The target is an XRE family transcriptional regulator from Lachnospiraceae, possibly a single domain of it.

Target sequence: MEITHRVVDYIQKHHLSAEEIAGKTGVAGEILSGKVQRGLNASEFLAICSYLKVDPYDFYDRSSEEWRKGC

Starting antibody Fv, with heavy chain (HC) and light chain (LC) each numbered sequentially: VH: EVQLVESGGGLVQPGGSLRLSCAASGFTSDDYGVHWVRQAPGKGLEWVASIIDDGNFIYYADSVKGRFTISADTSKNTAYLQMNSLRAEDTAVYYCARQPISLERFKFGAPYWGQGTLVTVSS VL: DIQMTQSPSSLSASVGDRVTITCRASQSVFRGLAWYQQKPGKAPKLLIYSASSLQSGVPSRFSGSRSGTDFTLTISSLQPEDFATYYCQQGFIIPYTFGQGTKVEIK

Predicted structure:
Amino acid sequence: MEITHRVVDYIQKHHLSAEEIAGKTGVAGEILSGKVQRGLNASEFLAICSYLKVDPYDFYDRSSEEWRKGC
Amino acid sequence: EVQLVESGGGLVQPGGSLRLSCAASGFTSDDYGVHWVRQAPGKGLEWVASIIDDGNFIYYADSVKGRFTISADTSKNTAYLQMNSLRAEDTAVYYCARQPISLERFKFGAPYWGQGTLVTVSS
Amino acid sequence: DIQMTQSPSSLSASVGDRVTITCRASQSVFRGLAWYQQKPGKAPKLLIYSASSLQSGVPSRFSGSRSGTDFTLTISSLQPEDFATYYCQQGFIIPYTFGQGTKVEIK
């Protein structure tokens, strides 16, 4: 679930449209808007990263623990 | 022990149809992307189509959209490429490839390939 | 669409040579690049996944690196079995695209 939360946070932080992303990727919009607790699966995650042009490894950055510290 | 075997290639006239199969054995999981990649004689590799997550995500190269349909039958551990309205430029060896998909660790690259099946489109 | 420009198109080298092949993406694909080896009449074989990671069973003389949109495949000491055609392929942005290939020939 942590990866899904990071994706939702990224969408909100950058003021992206969850509806547009859902339409282009086939991922359920309620996951992207944070309205449900279901996590992304691997295929959904990769489709979103490809659409947004974000390195999937950035969501798994080992500095994620340091990222929490720096916030 | 894992193996991919393509079949269904052959000689066909322009405008004709063929259905390619990619039969998998030795795989213990459904967590794979399946890709079709073709290679025209003496030419490089060209991606054709992909099916991921049992059909939830399907993609086509622009050169084949509307003419080719990729599908999978998980009960037979087999993927298919239905090729309609074939053209001379579709002549190629068609490979299927499988790529594990894992949320925990991503690997960009397909480690499993079949040996290919030749499709010839000629008058 | 992302174009993968591979260079050189061919090269001649001797056993023991260090060989470098480059691939440039027309826009960022991050680590979404793979290197394949292909011998005549055979399927492609994965060498490097995710830009720089060595695939299981591939000799350690093969390595991959990335600097921005520039990707490099290096063979540190060429062996007789390494004479083949090499392809890069980005698998991050649809449509997936291959470089045009680099043929490595015996000198």
């Amino acid at each position: 679930m942590e990866i899904t939360h990071r994706v939702v946070d990224y969408i909100q932080k950058h003021h992206l449209s969850a509806e547009e992303i859902a339409g282009k990727t086939g991922v359920a919009g309620e996951i992207l808007s944070g309205k449900v607790q279901r996590g992304l699966n691997a295929s959904e995650f990769l489709a979103i990263c490809s659409y947004l042009k974000v390195d999937p490894y950035d969501f798994y950055d080992r500095s994620s623990e340091e990222w929490r510290k720096g916030c | 022990e894992v193996q991919l075997v393509e079949s269904g290639g052959g000689l066909v006239q322009p405008g004709g149809s063929l259905r390619l199969s990619c039969a998998a054995s030795g795989f213990t999981s459904d967590d794979y992307g399946v890709h079709w990649v073709r290679q025209a004689p003496g030419k490089g590799l060209e991606w054709v189509a992909s099916i991921i997550d049992d059909g939830n995500f399907i993609y086509y190269a622009d050169s084949v959209k509307g003419r080719f349909t990729i599908s999978a039958d998980t009960s037979k551990n087999t993927a298919y490429l239905q090729m309609n309205s074939l053209r001379a430029e579709d002549t190629a060896v068609y490979y299927c490839a499988r790529q594990p998909i894992s949320l925990e660790r991503f690997k960009f690259g397909a480690p499993y390939w079949g040996q290919g099946t030749l499709v010839t489109v000629s008058s | 669409d992302i174009q993968m420009t591979q260079s050189p198109s061919s090269l001649s080298a001797s056993v023991g040579d260090r060989v470098t092949i480059t691939c440039r993406a027309s826009q960022s694909v991050f680590r979404g690049l793979a290197w394949y080896q292909q011998k005549p009449g055979k399927a492609p074989k994965l060498l490097i996944y995710s830009a720089s990671s060595l695939q299981s069973g591939v000799p350690s003389r093969f390595s991959g690196s990335r600097s921005g949109t520039d990707f490099t495949l290096t063979i540190s000491s060429l062996q007789p079995e390494d004479f083949a055609t090499y392809y890069c392929q980005q698998g991050f942005i649809i449509p997936y695209t291959f470089g045009q290939g680099t043929k490595v020939e015996i000198k």

All structures and binding effects described here are computed predictions, and none has been measured.

With the starting design as the baseline, HC Ile101Leu raises predicted affinity for the target. In CDR-H3, the isoleucine rests against target Ala42, whereas leucine only grazes Ala42 and Ser43. Moving the branch point away from the backbone may suit the loop, but the contacts do not explain the gain. This design becomes the current lead.

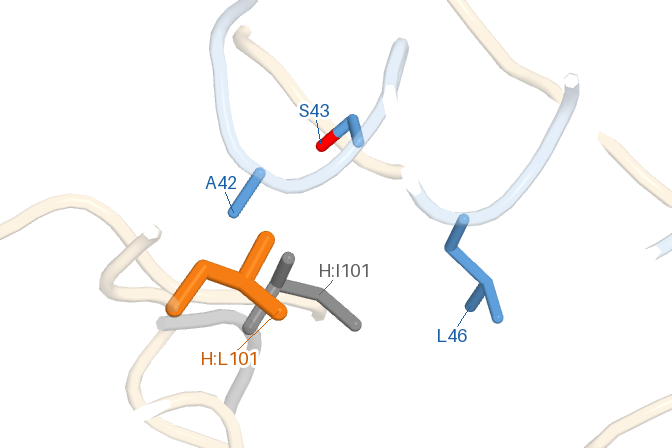
HC Ile101Leu near target Ala42, Ser43 and Leu46, with the old side chain in gray, the new one in orange and the target's residues in blue. Dashes in these pictures mark polar contacts in a single prediction; the text counts only contacts that most of the models share.

A design combining HC Asp53Asn, HC Phe106Leu, LC Phe30Met and LC Arg31Leu is compared with the current lead, and its predicted binding is equivalent. HC 53 moves its hydrogen bond from target Asn41 to Ser43. HC 106 keeps target Leu46 and trades Ala42 for packing on Tyr57 and Tyr60. LC Met30 covers the same patch as phenylalanine, while LC Leu31 gives up a salt bridge to target Asp55. Gains and losses may cancel, and the lead is unchanged.

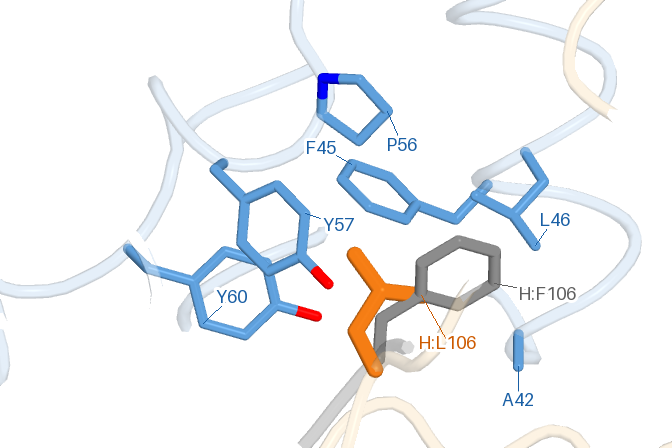
HC Phe106Leu among target Ala42, Phe45, Leu46, Pro56, Tyr57 and Tyr60.

With LC Phe30Arg in place, predicted binding falls sharply. The CDR-L1 phenylalanine lies across target Lys53, Val54 and Asp55, and the mutation replaces its ring with a flexible, charged chain. No reliable pose emerges, so the drop cannot be traced to a particular contact. The mutation is set aside.

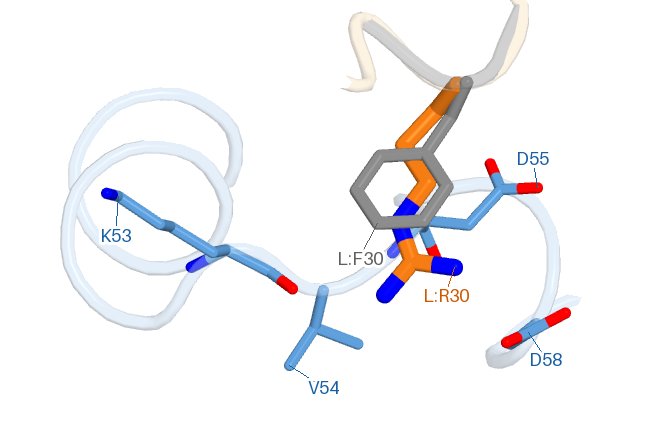
LC Phe30Arg, laid onto the earlier design's pose, beside target Lys53, Val54, Asp55 and Asp58.

Relative to the current lead, HC Phe106Ile raises computed affinity. This CDR-H3 residue shifts its packing from target Ala42 and Leu46 to Phe45, and its backbone now hydrogen-bonds to target Tyr60 as well as Tyr57. LC Ile93 also gains contact with target Ser50. An aliphatic side chain plausibly settles against this hydrophobic helix more easily than a rigid ring does. The mutation is carried forward.

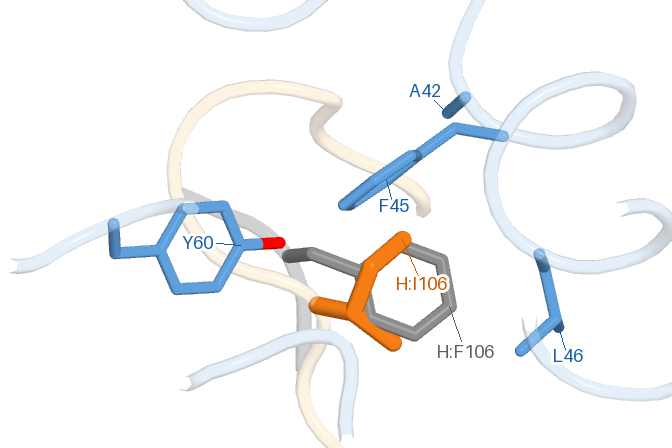
HC Phe106Ile with target Ala42, Phe45, Leu46 and Tyr60.

The next design carries HC Leu103Pro, HC Arg105Tyr, HC Ile106Thr and LC Phe92Ile, and its binding is predicted to be far worse. In the lead, HC Leu103 packs against target Ile3, Ala42 and Phe45 and makes a backbone hydrogen bond to Tyr60. Proline restricts the backbone and lacks an amide hydrogen, while threonine brings a hydroxyl to the nonpolar site at HC 106. Either could hurt, but with four mutations and no dependable pose, the cause stays open. The lead stands.

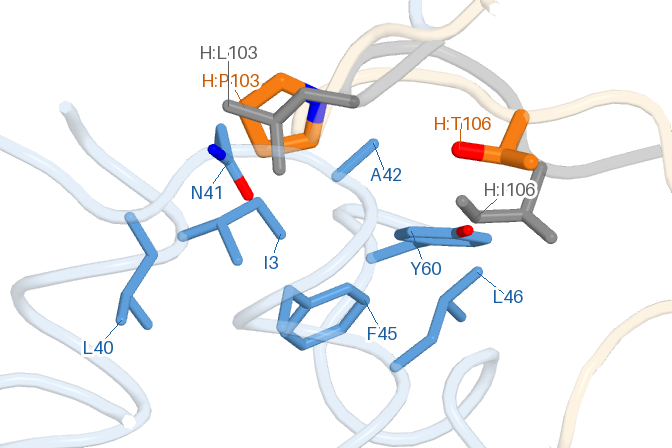
HC Leu103Pro and HC Ile106Thr near target Ile3, Ala42, Phe45, Leu46 and Tyr60.

With HC Leu101Gly, HC Leu103Tyr, HC Ile106Leu and LC Ile93Ser in place, modelled binding falls. HC Tyr103 leaves the Ile3, Ala42 and Phe45 patch of the target for Arg68, and both HC 103 and HC 106 lose their backbone hydrogen bonds. HC Gly101 makes no lasting contact, and LC Ser93 only skims target Ser50. CDR-H3 appears to have slipped from its seat, though no single mutation can be blamed. None is kept.

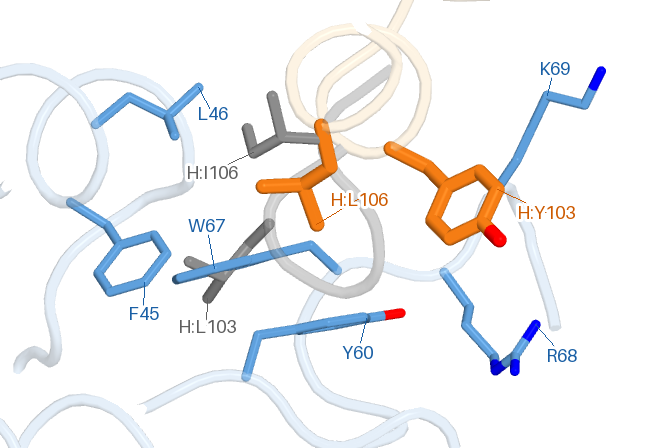
HC Leu103Tyr and HC Ile106Leu, with the old binder laid onto the new pose, near target Phe45, Leu46, Tyr60, Trp67 and Arg68.

Against the current lead, HC Ile52Ser raises predicted affinity. Both residues make only glancing contact with target Ser43, but elsewhere in CDR-H2 the hydrogen bond to target Asn41 passes from HC Asp53 to HC Asp54. A small hydroxyl-bearing residue probably suits this polar spot better than a bulky hydrocarbon. This design takes over as the lead.

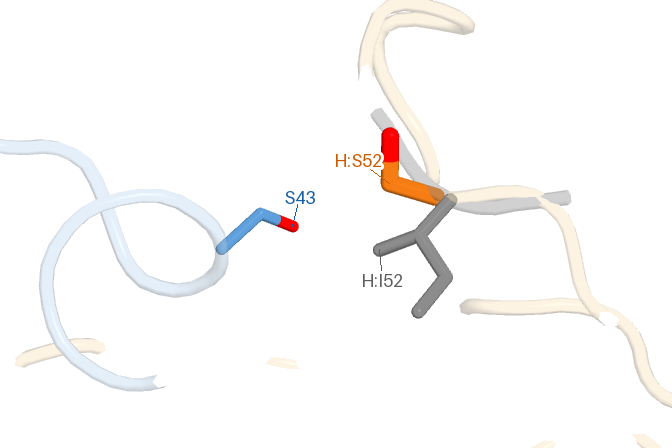
HC Ile52Ser beside target Ser43.

The HC Arg105Gly design is judged equivalent to the current lead in predicted binding. Arginine only brushes target Tyr57 and Tyr60, and glycine makes a backbone hydrogen bond to Tyr60. The long side chain seems to contribute little, and the lead stays as it is.

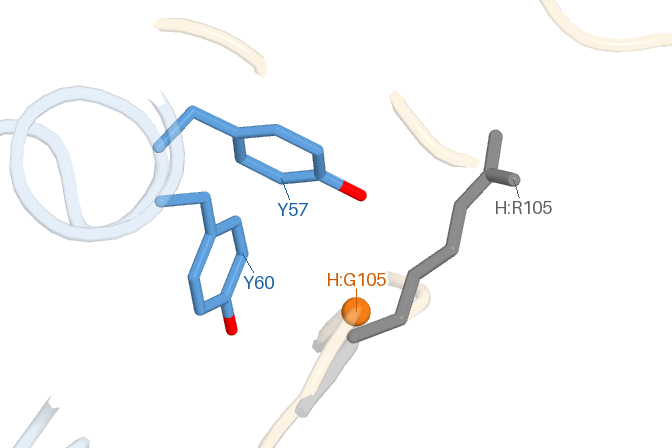
HC Arg105Gly next to target Tyr57 and Tyr60.

With LC Phe30Arg in place again, now on a lead carrying HC Ile106 and HC Ser52, predicted binding stays level. Arginine replaces the ring's broad contact with a hydrogen bond to the backbone of target Lys53 and packing against Asp55. The contrast with its earlier result suggests that the cost depends on the rest of the interface, although the earlier pose was too uncertain to show how. Phenylalanine is retained.

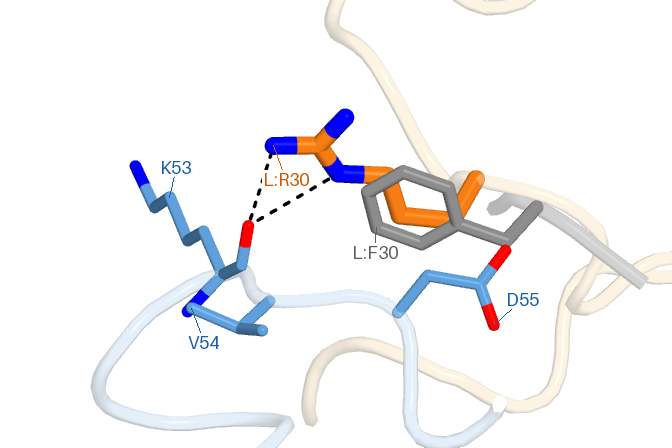
LC Phe30Arg against target Lys53, Val54 and Asp55.

With the current lead as the baseline, HC Ser52Thr leaves expected affinity about the same. Threonine keeps the hydroxyl and adds a methyl group, sitting more closely against target Ser43. Either small polar residue appears acceptable here, and serine stays.

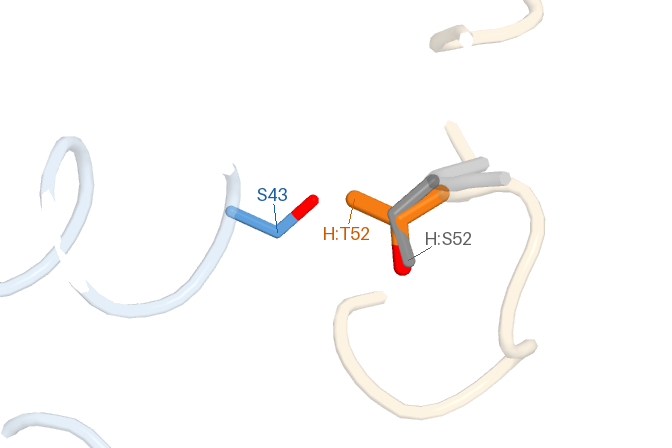
HC Ser52Thr beside target Ser43.

The LC Phe92Leu design is predicted to bind about as well as the current lead. In CDR-L3, phenylalanine contacts target Cys49, Ser50, Lys53 and Pro56. Leucine keeps only the Pro56 packing and the backbone hydrogen bond to Ser50, while LC Ile94 gains its own backbone bond to that serine. The ring therefore seems dispensable, but the mutation brings no gain and is not adopted.

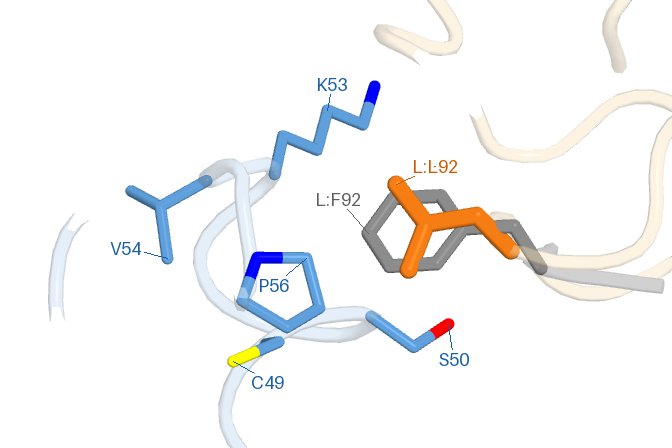
LC Phe92Leu among target Cys49, Ser50, Lys53, Val54 and Pro56.

With HC Phe108Met in place, computed binding holds steady. The CDR-H3 phenylalanine packs against target Leu46 and Pro56, whereas methionine just reaches Tyr57. HC Ile106 picks up packing on target Tyr57 and Tyr60 while losing its backbone bond to Tyr60, so the loop may compensate by redistributing its contacts. The lead is unchanged.

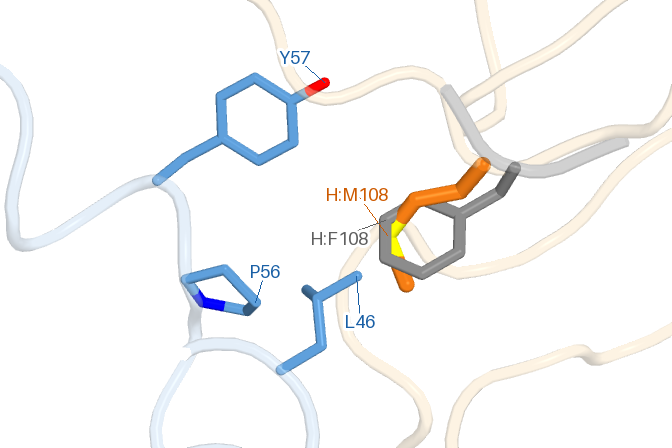
HC Phe108Met near target Leu46, Pro56 and Tyr57.

Compared with the current lead, HC Ile106Met keeps predicted affinity at baseline. Methionine retains target Phe45 and Leu46 and extends to Tyr57 and Tyr60. However, the backbone bond to Tyr60 is lost, as is the contact between HC Leu103 and target Ile3. The site seems to accept more than one nonaromatic hydrophobic shape, and isoleucine remains.

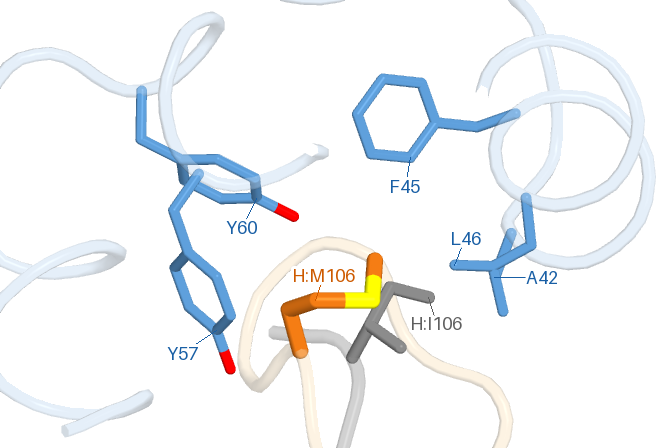
HC Ile106Met among target Ala42, Phe45, Leu46, Tyr57 and Tyr60.

A design with HC Leu103Ser, HC Arg105Asn, LC Arg31Ser and LC Ser50Ile is predicted to bind far worse than the current lead. HC Ser103 hydrogen-bonds to the backbone of target Leu40 and still touches Phe45, but no longer covers Ile3 or Ala42. HC Asn105 makes a backbone bond to target Tyr60. LC Ser31 loses the salt bridge to target Asp55, and LC Ile50 replaces a hydrogen bond to target Tyr57 with packing. The new polar contacts apparently fail to repay these losses, whose individual costs are unknown. The design is dropped.

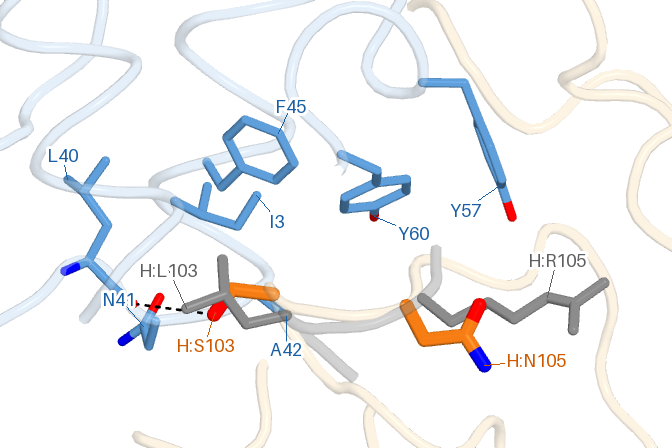
HC Leu103Ser and HC Arg105Asn near target Ile3, Leu40, Ala42, Phe45, Tyr57 and Tyr60.

With HC Asp54Lys in place, modelled binding stays level. The aspartate's hydrogen bond to target Asn41 gives way to a faint contact. Tolerance of a charge reversal suggests that this bond adds little, perhaps because water can replace it. Aspartate is kept.

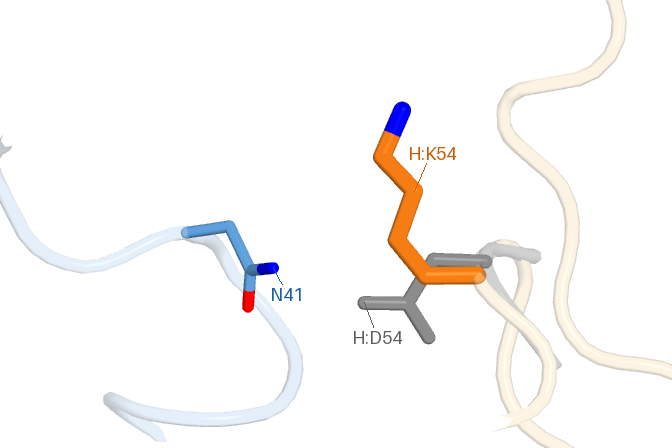
HC Asp54Lys beside target Asn41.

Relative to the current lead, LC Arg31Gly leaves predicted affinity essentially unchanged. Arginine forms a salt bridge with target Asp55 and leans on Tyr57, and glycine does neither. Surface ion pairs often gain little over their hydrated partners, which may be the case here. This mutation alone is thus unlikely to mark a critical contact, and the lead stands.

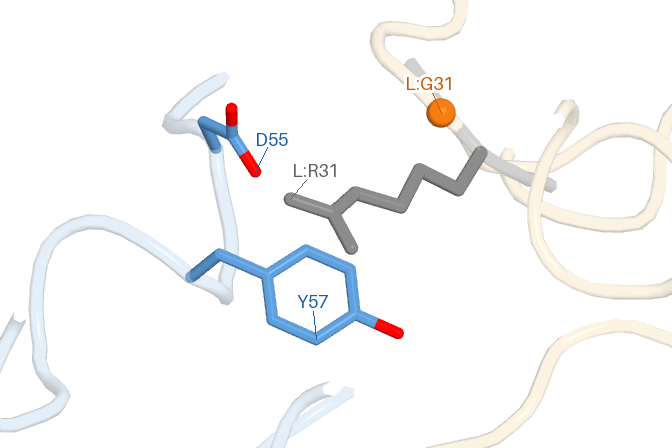
LC Arg31Gly near target Asp55 and Tyr57.

A design combining HC Gly33Val, HC Phe57Tyr, HC Tyr59Leu and LC Phe92Ala is compared with the current lead, and its predicted binding is better. In CDR-H2, HC Tyr57 keeps the ring's contacts with target Val27, Ser43, Glu44 and Ala47, extends them to Thr25 and Gly26, and hydrogen-bonds to the Thr25 backbone. Nearby, HC Ser52 gains a hydrogen bond to target Asn41, and HC Asn56 meets target Arg38. HC Val33 in CDR-H1 grazes target Ser43, HC Leu59 makes no steady contact, and LC Ala92 gives up most of the former ring's packing. A closer CDR-H2 fit is a plausible explanation, but no mutation is tested alone. All four are carried forward.

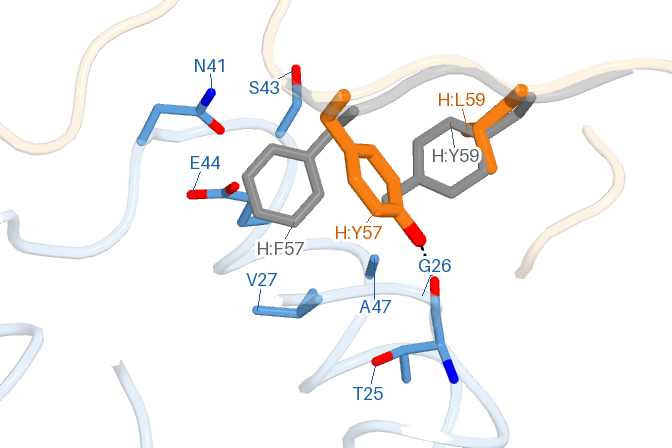
HC Phe57Tyr and HC Tyr59Leu, with the old binder laid onto the new pose, near target Thr25, Gly26, Val27, Asn41, Ser43, Glu44 and Ala47.

This last design is the best overall, with a confidently modelled interface and far better predicted binding than the start. It carries HC Gly33Val, Ile52Ser, Phe57Tyr, Tyr59Leu, Ile101Leu and Phe106Ile, together with LC Phe92Ala.

Final sequence: VH: EVQLVESGGGLVQPGGSLRLSCAASGFTSDDYVVHWVRQAPGKGLEWVASISDDGNYILYADSVKGRFTISADTSKNTAYLQMNSLRAEDTAVYYCARQPLSLERIKFGAPYWGQGTLVTVSS VL: DIQMTQSPSSLSASVGDRVTITCRASQSVFRGLAWYQQKPGKAPKLLIYSASSLQSGVPSRFSGSRSGTDFTLTISSLQPEDFATYYCQQGAIIPYTFGQGTKVEIK

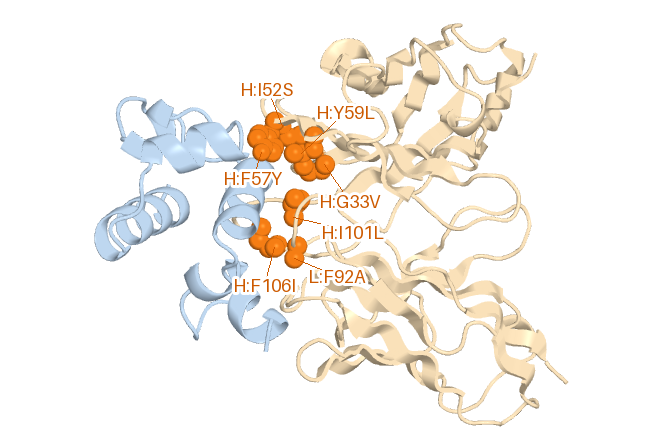
The whole final complex, with the target in pale blue, the binder in pale orange and the side chains that differ from the start as orange spheres.

The predictions favor a binder that covers target Ala42, Phe45 and Leu46 with nonaromatic hydrophobic side chains: leucine at HC 101 and HC 103, and isoleucine or methionine at HC 106. Backbone hydrogen bonds from that loop to target Tyr57 and Tyr60 accompany the packing. Near target Asn41 and Ser43, they favor serine or threonine at HC 52, and the best design lays an aromatic ring at HC 57 over target Val27 and Ala47, with a hydrogen bond to the Thr25 backbone.

On the light chain, phenylalanine at LC 30 is the safer cover for target Lys53 to Asp55, and LC Ser50 supplies a hydrogen bond to target Tyr57. The charges at HC 54, HC 105 and LC 31, and the rings at HC 108 and LC 92, each appear replaceable. The predictions argue against a bulky hydrophobe at HC 52 and phenylalanine at HC 106. They also counsel caution with HC Leu103, since every design that replaces it is predicted to bind worse, although always alongside other mutations.